Scientist: The target is an archaeal acylphosphatase, and the site is a helical face beside a strand. The binder is a nanobody, with residues numbered sequentially along each chain rather than by an antibody scheme.

Target: MKRVHIFISGIVQGVFFRSNIKEKANKLNLKGFVKNLPNGKVEAIFEGKEENINEILKFCKKGPSGANIKDVEIKEGKVNNEFNSFEVRY

Starting binder: QVQLQESGGGLVQAGGSLRLSCAVSGSILRIFEMGWYRQAPGKQREFVASIGSSGSTSYRDSVKGRFTISRDNAKNTVYLQMNSLKPEDTAVYYCNALAIELRRGLRLGEYWGQGTQVTVSS

How do they meet?

Colleague: The structures and outcomes here are all computed, with no binding measurements behind them. The binder's CDR1 and CDR2 loops reach the target's helical stretch from Glu50 to Lys58, while CDR3 spans that face and the strand around Val72 and Ile74.

Scientist: Would L108G with G109D, both in CDR3, help or hurt the predicted interaction?

Colleague: Hurt, badly. Leu108 rests against the target's Leu57, Lys61, Val72 and Ile74 and pairs backbones with Val72, while Gly109 grazes Lys61. The variant has no reliable pose. Losing the leucine's hydrophobic bulk could explain that, though Asp109 may contribute.

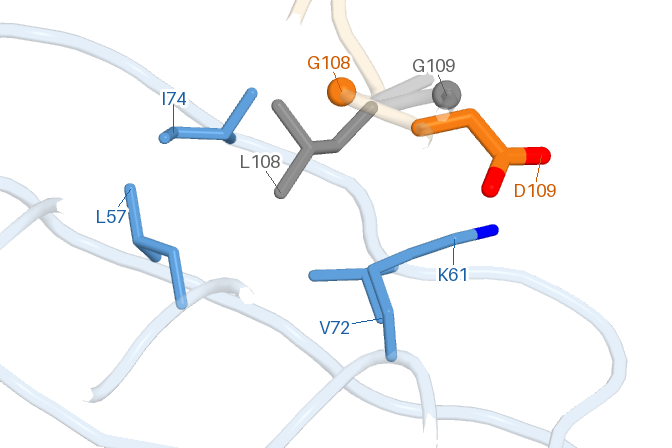
L108G and G109D overlaid on the earlier pose near the target's Leu57, Lys61, Val72 and Ile74, with old side chains gray, new ones orange and target residues blue. Dashes in these pictures mark polar contacts in a single prediction; a bond that most other predictions lack is treated as absent in the text.

Scientist: Does the CDR3 variant with L98D and L106K hold on more tightly?

Colleague: Seemingly not; its predicted grip loosens sharply. Leu98 lies against the target's Asn54, Leu57 and Lys58, and Leu106 pairs backbones with Ile74. With both charged, no convincing pose emerges, perhaps because charges are costly to bury.

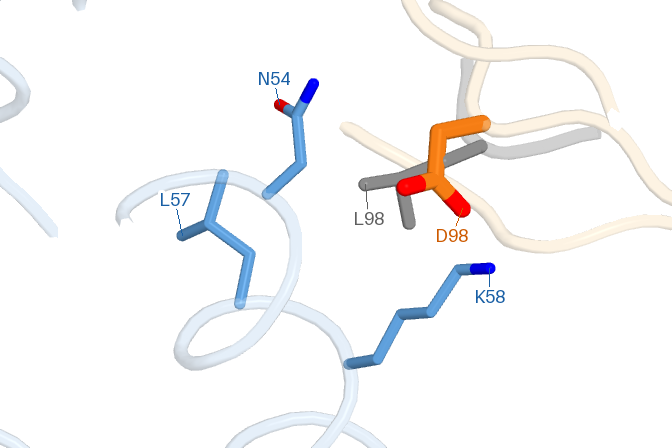
L98D overlaid on the earlier pose, by the target's Asn54, Leu57 and Lys58.

Scientist: Any binding benefit from L29Y in CDR1?

Colleague: Yes, a predicted benefit, making this the running best. Leu29 has no lasting contact, and tyrosine only brushes the target's Glu76. Indirect effects may matter more: the binder's Phe32 gains contact with Leu57 and its Ile100 with Glu76, while its Arg30 leaves the like-charged Lys2. A few other contacts lapse.

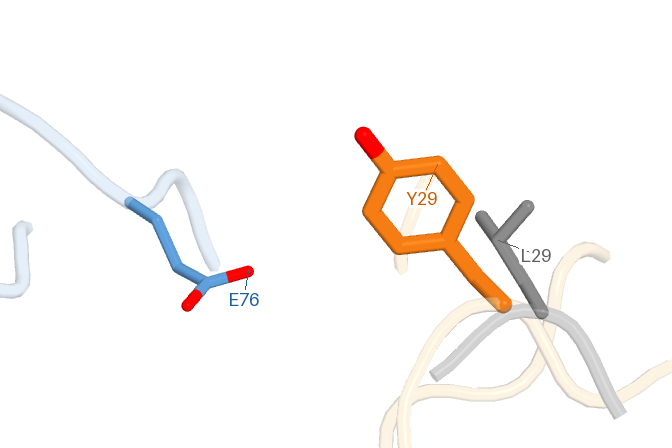
L29Y beside the target's Glu76.

Scientist: Does S54N in CDR2, together with L106F, improve binding?

Colleague: No; predicted binding is about the same, so neither is kept. The binder's Ser54 hydrogen-bonds to the target's Glu50, whereas asparagine just leans on it. Phe106 retains the backbone bond to Ile74 and adds packing there, so gain and loss may cancel.

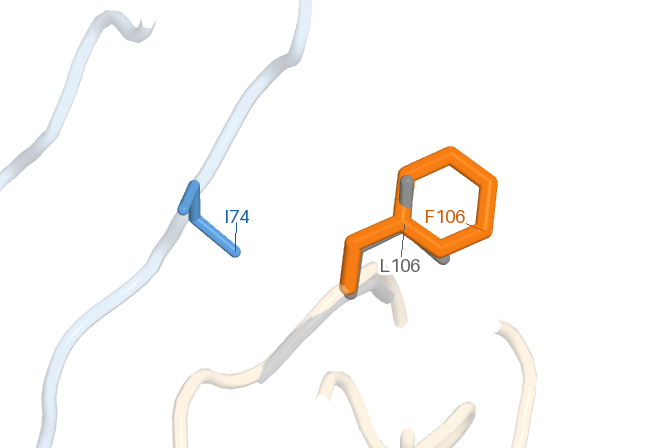
L106F beside the target's Ile74.

Scientist: Is I100W in CDR3 an upgrade over the running best?

Colleague: No, it's a steep predicted downgrade. Ile100 sits against the target's Ile74 and Glu76, and tryptophan leaves the pose uncertain. Its double ring is probably too bulky.

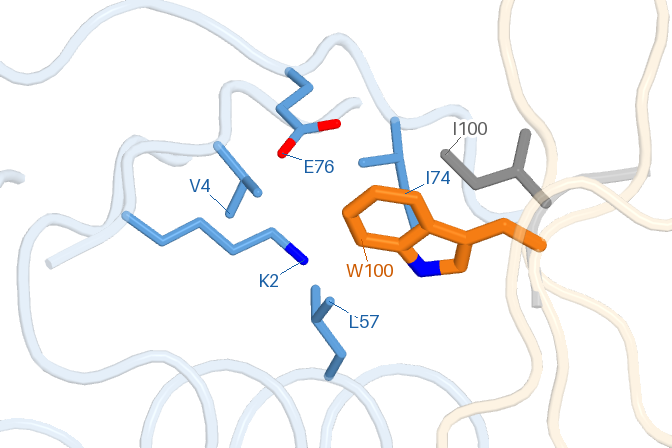
I100W among the target's Lys2, Val4, Leu57, Ile74 and Glu76.

Scientist: Would I100F with L106V help or hurt?

Colleague: Hurt, heavily, in the prediction. Both original residues meet the target's Ile74, and the variant finds no dependable placement. Another ring at 100 may fit poorly, but valine could also be responsible.

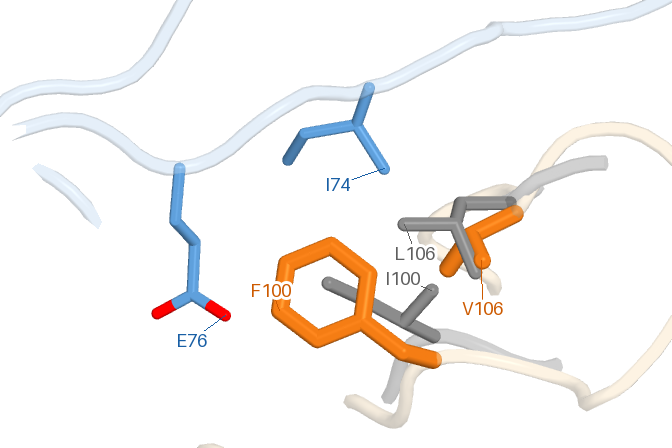
L106V and I100F overlaid on the earlier pose, near the target's Ile74 and Glu76.

Scientist: Does L98N with L106V tighten the hold?

Colleague: Seemingly not; the modelled grip is far looser. Leu98's packing against the target's Asn54 and Lys58 and Leu106's backbone bond give way to an unresolved pose. Asparagine offers less hydrophobic surface, but this step cannot separate the substitutions.

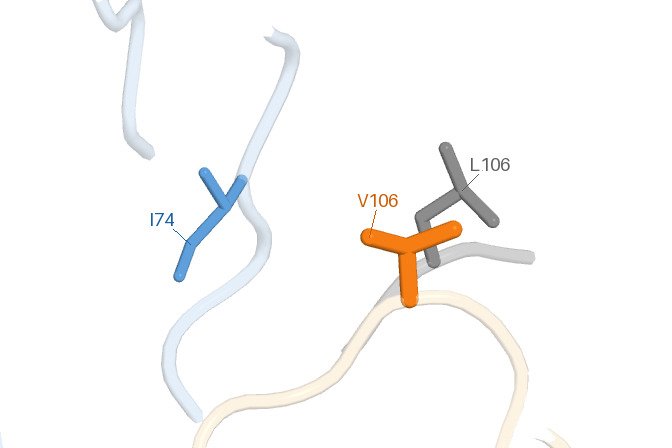
L106V next to the target's Ile74.

Scientist: Any benefit from L108R?

Colleague: None. It's a major predicted liability. Leu108 nestles among the target's Leu57, Val72 and Ile74, and arginine yields no trustworthy pose. That greasy patch likely suits a nonpolar side chain better than a long, charged one.

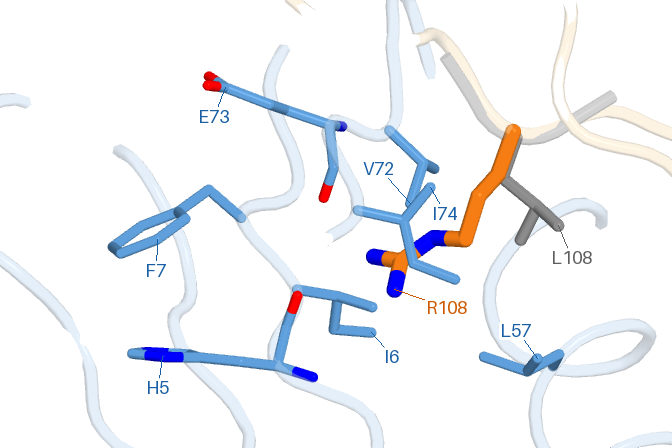
L108R overlaid on the earlier pose, with the target's Phe7, Leu57, Val72 and Ile74.

Scientist: Is I100R with G109Q an improvement?

Colleague: No, a large predicted regression. Ile100 covers the target's Ile74 and Glu76, and Gly109 skims Lys61. Arginine could in principle pair with Glu76, yet no firm pose results. Lost packing or lost glycine flexibility might be the cause.

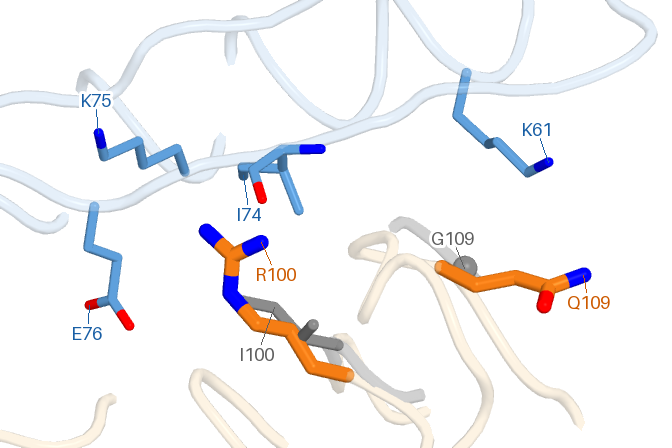
I100R and G109Q overlaid on the earlier pose, near the target's Lys61, Ile74 and Glu76.

Scientist: Is I100M an upgrade?

Colleague: No, it's a predicted downgrade. Methionine touches the same target residues, Ile74 and Glu76, so the contacts don't explain it. Isoleucine's compact, branched shape may simply fit best.

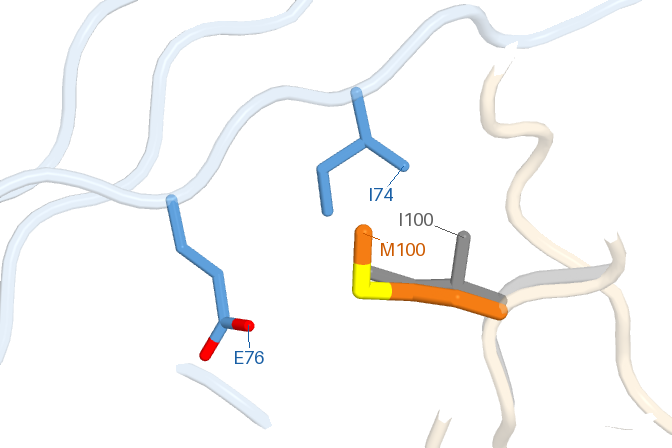
I100M against the target's Ile74 and Glu76.

Scientist: Would L106F alone help or hurt?

Colleague: Hurt, as modelled. The backbone bond to the target's Ile74 survives, and the binder gains a salt bridge from Glu110 to Lys58, among other contacts, but its Ile100 loses Glu76. The cause is unclear, though S54N may have offset this cost earlier.

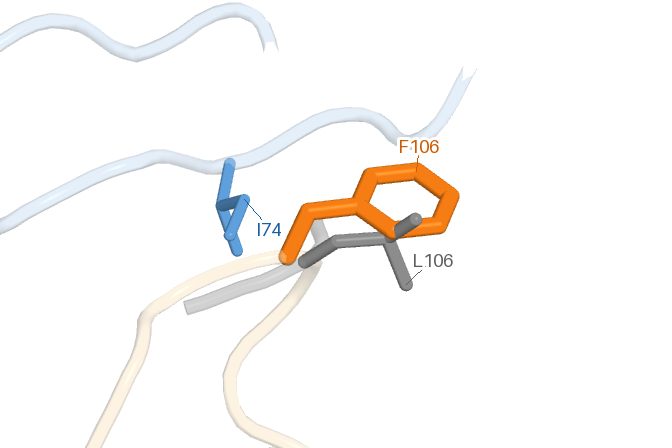
L106F by the target's Ile74.

Scientist: Does G52T in CDR2, with L98F, give a tighter hold?

Colleague: Seemingly yes, by prediction, and both join L29Y in the running best. The binder's Gly52 grazes the target's Glu50, while threonine makes no stable contact. Phe98 trades leucine's Asn54 contact for a span across Lys58, Lys61 and Lys62, whose hydrocarbon stems can cushion a ring. The pose shifts too: the binder's Tyr29 now hydrogen-bonds to Glu76 and its Arg30 forms a salt bridge with Glu50. Neither substitution can take sole credit.

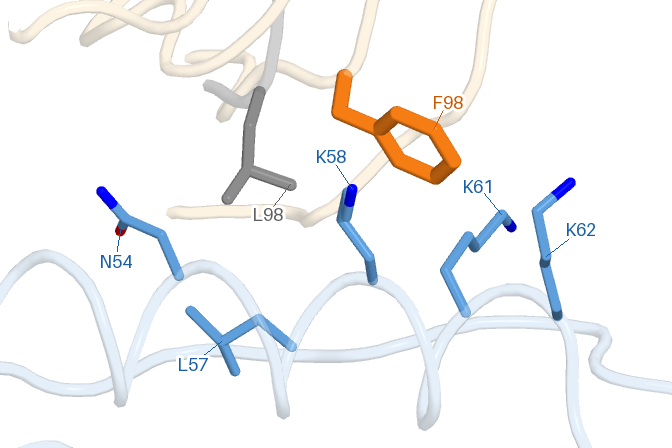
L98F with the target's Asn54, Leu57, Lys58, Lys61 and Lys62.

Scientist: Any benefit from L106V with E110G, also in CDR3?

Colleague: None. It's a severe predicted liability. Leu106 now both bonds to and packs against the target's Ile74, and Glu110 forms a salt bridge with Lys62. The variant lacks a credible pose, and either substitution could be why.

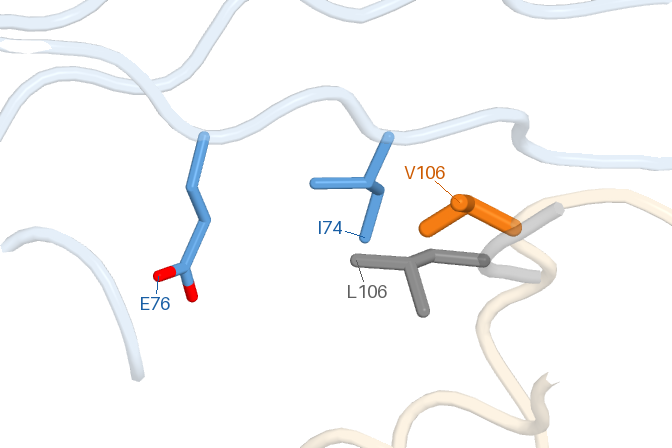
L106V near the target's Ile74 and Glu76.

Scientist: Does L106I improve binding?

Colleague: No, a big predicted regression. Isoleucine preserves both interactions with the target's Ile74, but the binder's Leu108 slips off Lys61 and Ile74, and its Arg30 loses a hydrogen bond to Asn54. Even a small change of shape here may unsettle the loop.

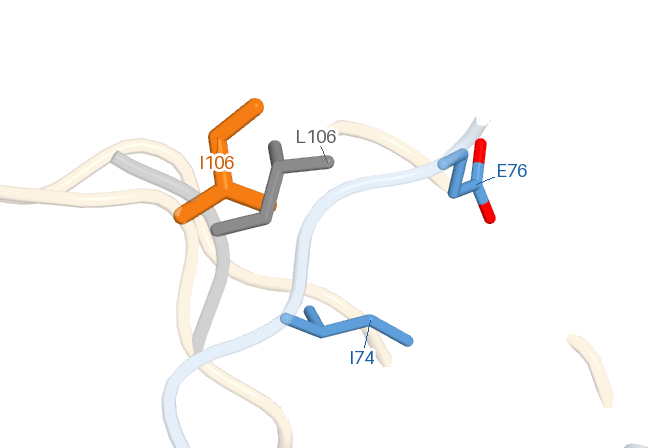
L106I near the target's Ile74 and Glu76.

Scientist: Is R107E in CDR3 an upgrade over the running best?

Colleague: No, it's a predicted downgrade. Arg107 forms a salt bridge with the target's Asp71 and lies against Glu73. Glutamate instead puts negative charge beside Asp71, presumably turning attraction into repulsion.

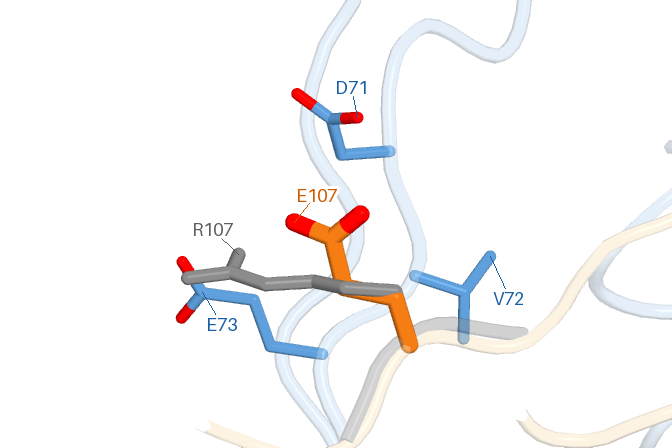
R107E by the target's Asp71, Val72 and Glu73.

Scientist: Would F98V help or hurt?

Colleague: Hurt, greatly, in the model. Of the target's lysines under the ring, valine reaches only Lys58, and the binder's Phe32 and Glu33 stop packing on that residue. A broad side chain seems valuable here.

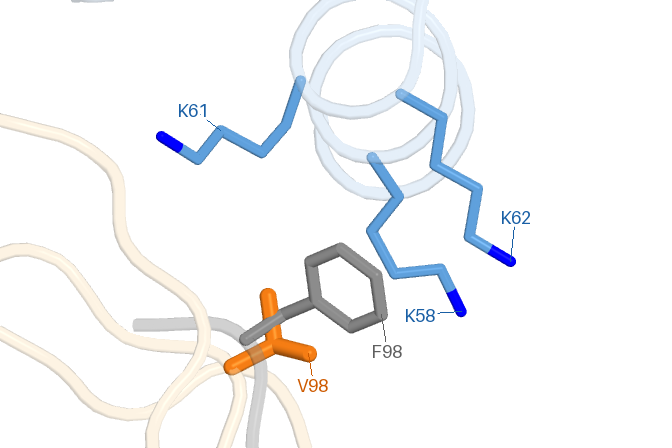
F98V facing the target's Lys58, Lys61 and Lys62.

Scientist: Does the R107G variant hold on more tightly?

Colleague: Seemingly not; its predicted grip loosens. Glycine gives up the target's Asp71 and Glu73 and merely brushes Val72. No repulsion is introduced, which suggests arginine's own contacts are useful.

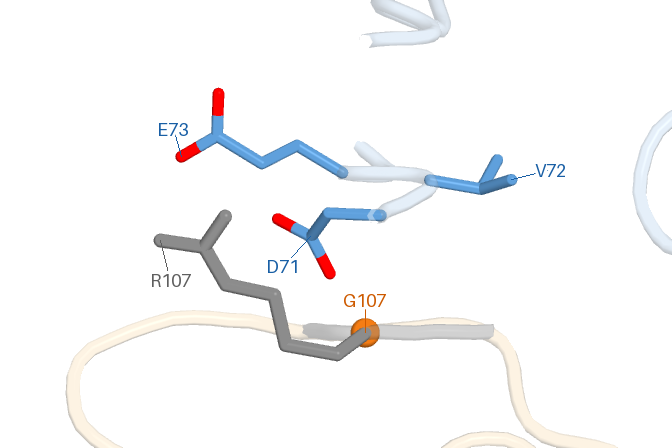
R107G by the target's Asp71, Val72 and Glu73.

Scientist: Any benefit from F32L in CDR1?

Colleague: Yes, a predicted benefit, and it joins the running best. Phe32 lies on the target's Asn54 and Lys58; leucine keeps Asn54 and swaps Lys58 for Leu57. That nonpolar pairing may fit more snugly, although the binder's Leu108 loses Ile74.

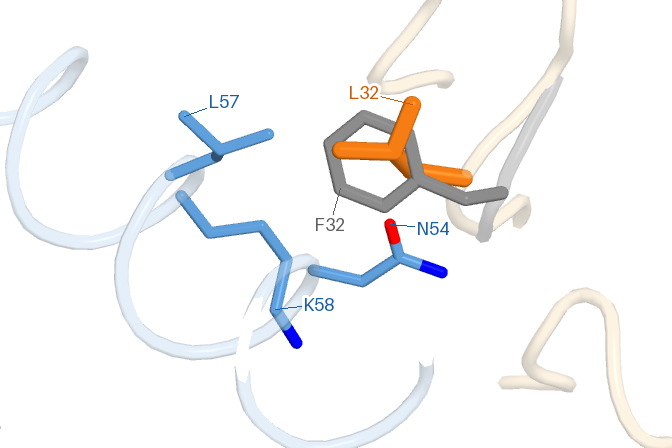
F32L with the target's Asn54, Leu57 and Lys58.

Scientist: Is L106H an improvement?

Colleague: No, a large predicted regression. Histidine maintains the bond and packing with the target's Ile74, but the binder's Tyr29 loses Glu76 and its Phe98 loses Lys62. Again, replacing Leu106 seems to disturb contacts elsewhere.

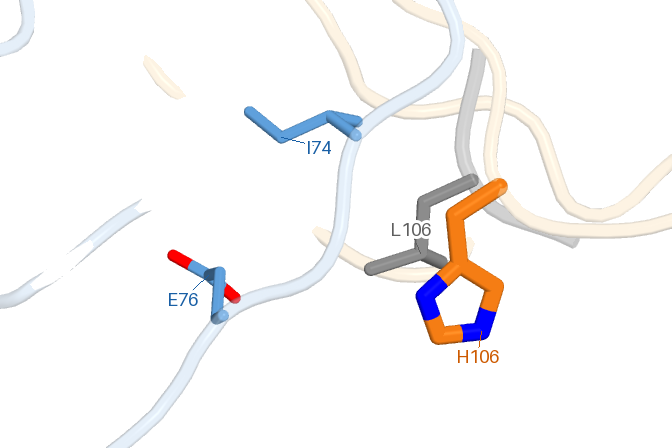
L106H near the target's Ile74 and Glu76.

Scientist: Which design comes out best overall?

Colleague: The one carrying L29Y, F32L, G52T and L98F. It has a confidently modelled interface and is predicted to bind far better than the start.

Final binder: QVQLQESGGGLVQAGGSLRLSCAVSGSIYRILEMGWYRQAPGKQREFVASITSSGSTSYRDSVKGRFTISRDNAKNTVYLQMNSLKPEDTAVYYCNAFAIELRRGLRLGEYWGQGTQVTVSS

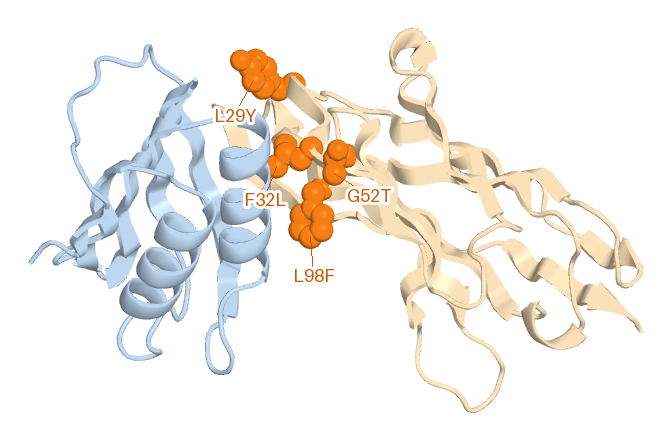
The final complex, with the target pale blue, the binder pale orange and side chains that differ from the start as orange spheres.

Scientist: So what does this target want from a binder?

Colleague: The predictions favor a CDR3 that pairs backbones with the target's Val72 and Ile74 through Leu108 and Leu106, with compact, nonpolar Ile100 alongside. They favor a broad side chain such as Phe98 across the target's lysines, and leucine at binder position 32 against Leu57.

Around that core, the preferred design matches charges: the binder's Arg107 meets Asp71, its Arg30 meets Glu50 and Glu76, its Glu33 meets Lys58 and its Glu110 meets Lys62, while its Tyr29 hydrogen-bonds to Glu76. Of those salt bridges, only Arg107's is probed by single substitutions.

In the binder, the predictions argue against charge at 108, extra bulk or length at 100, a small side chain at 98, losing the positive charge at 107, and replacing Leu106, even with something as similar as isoleucine.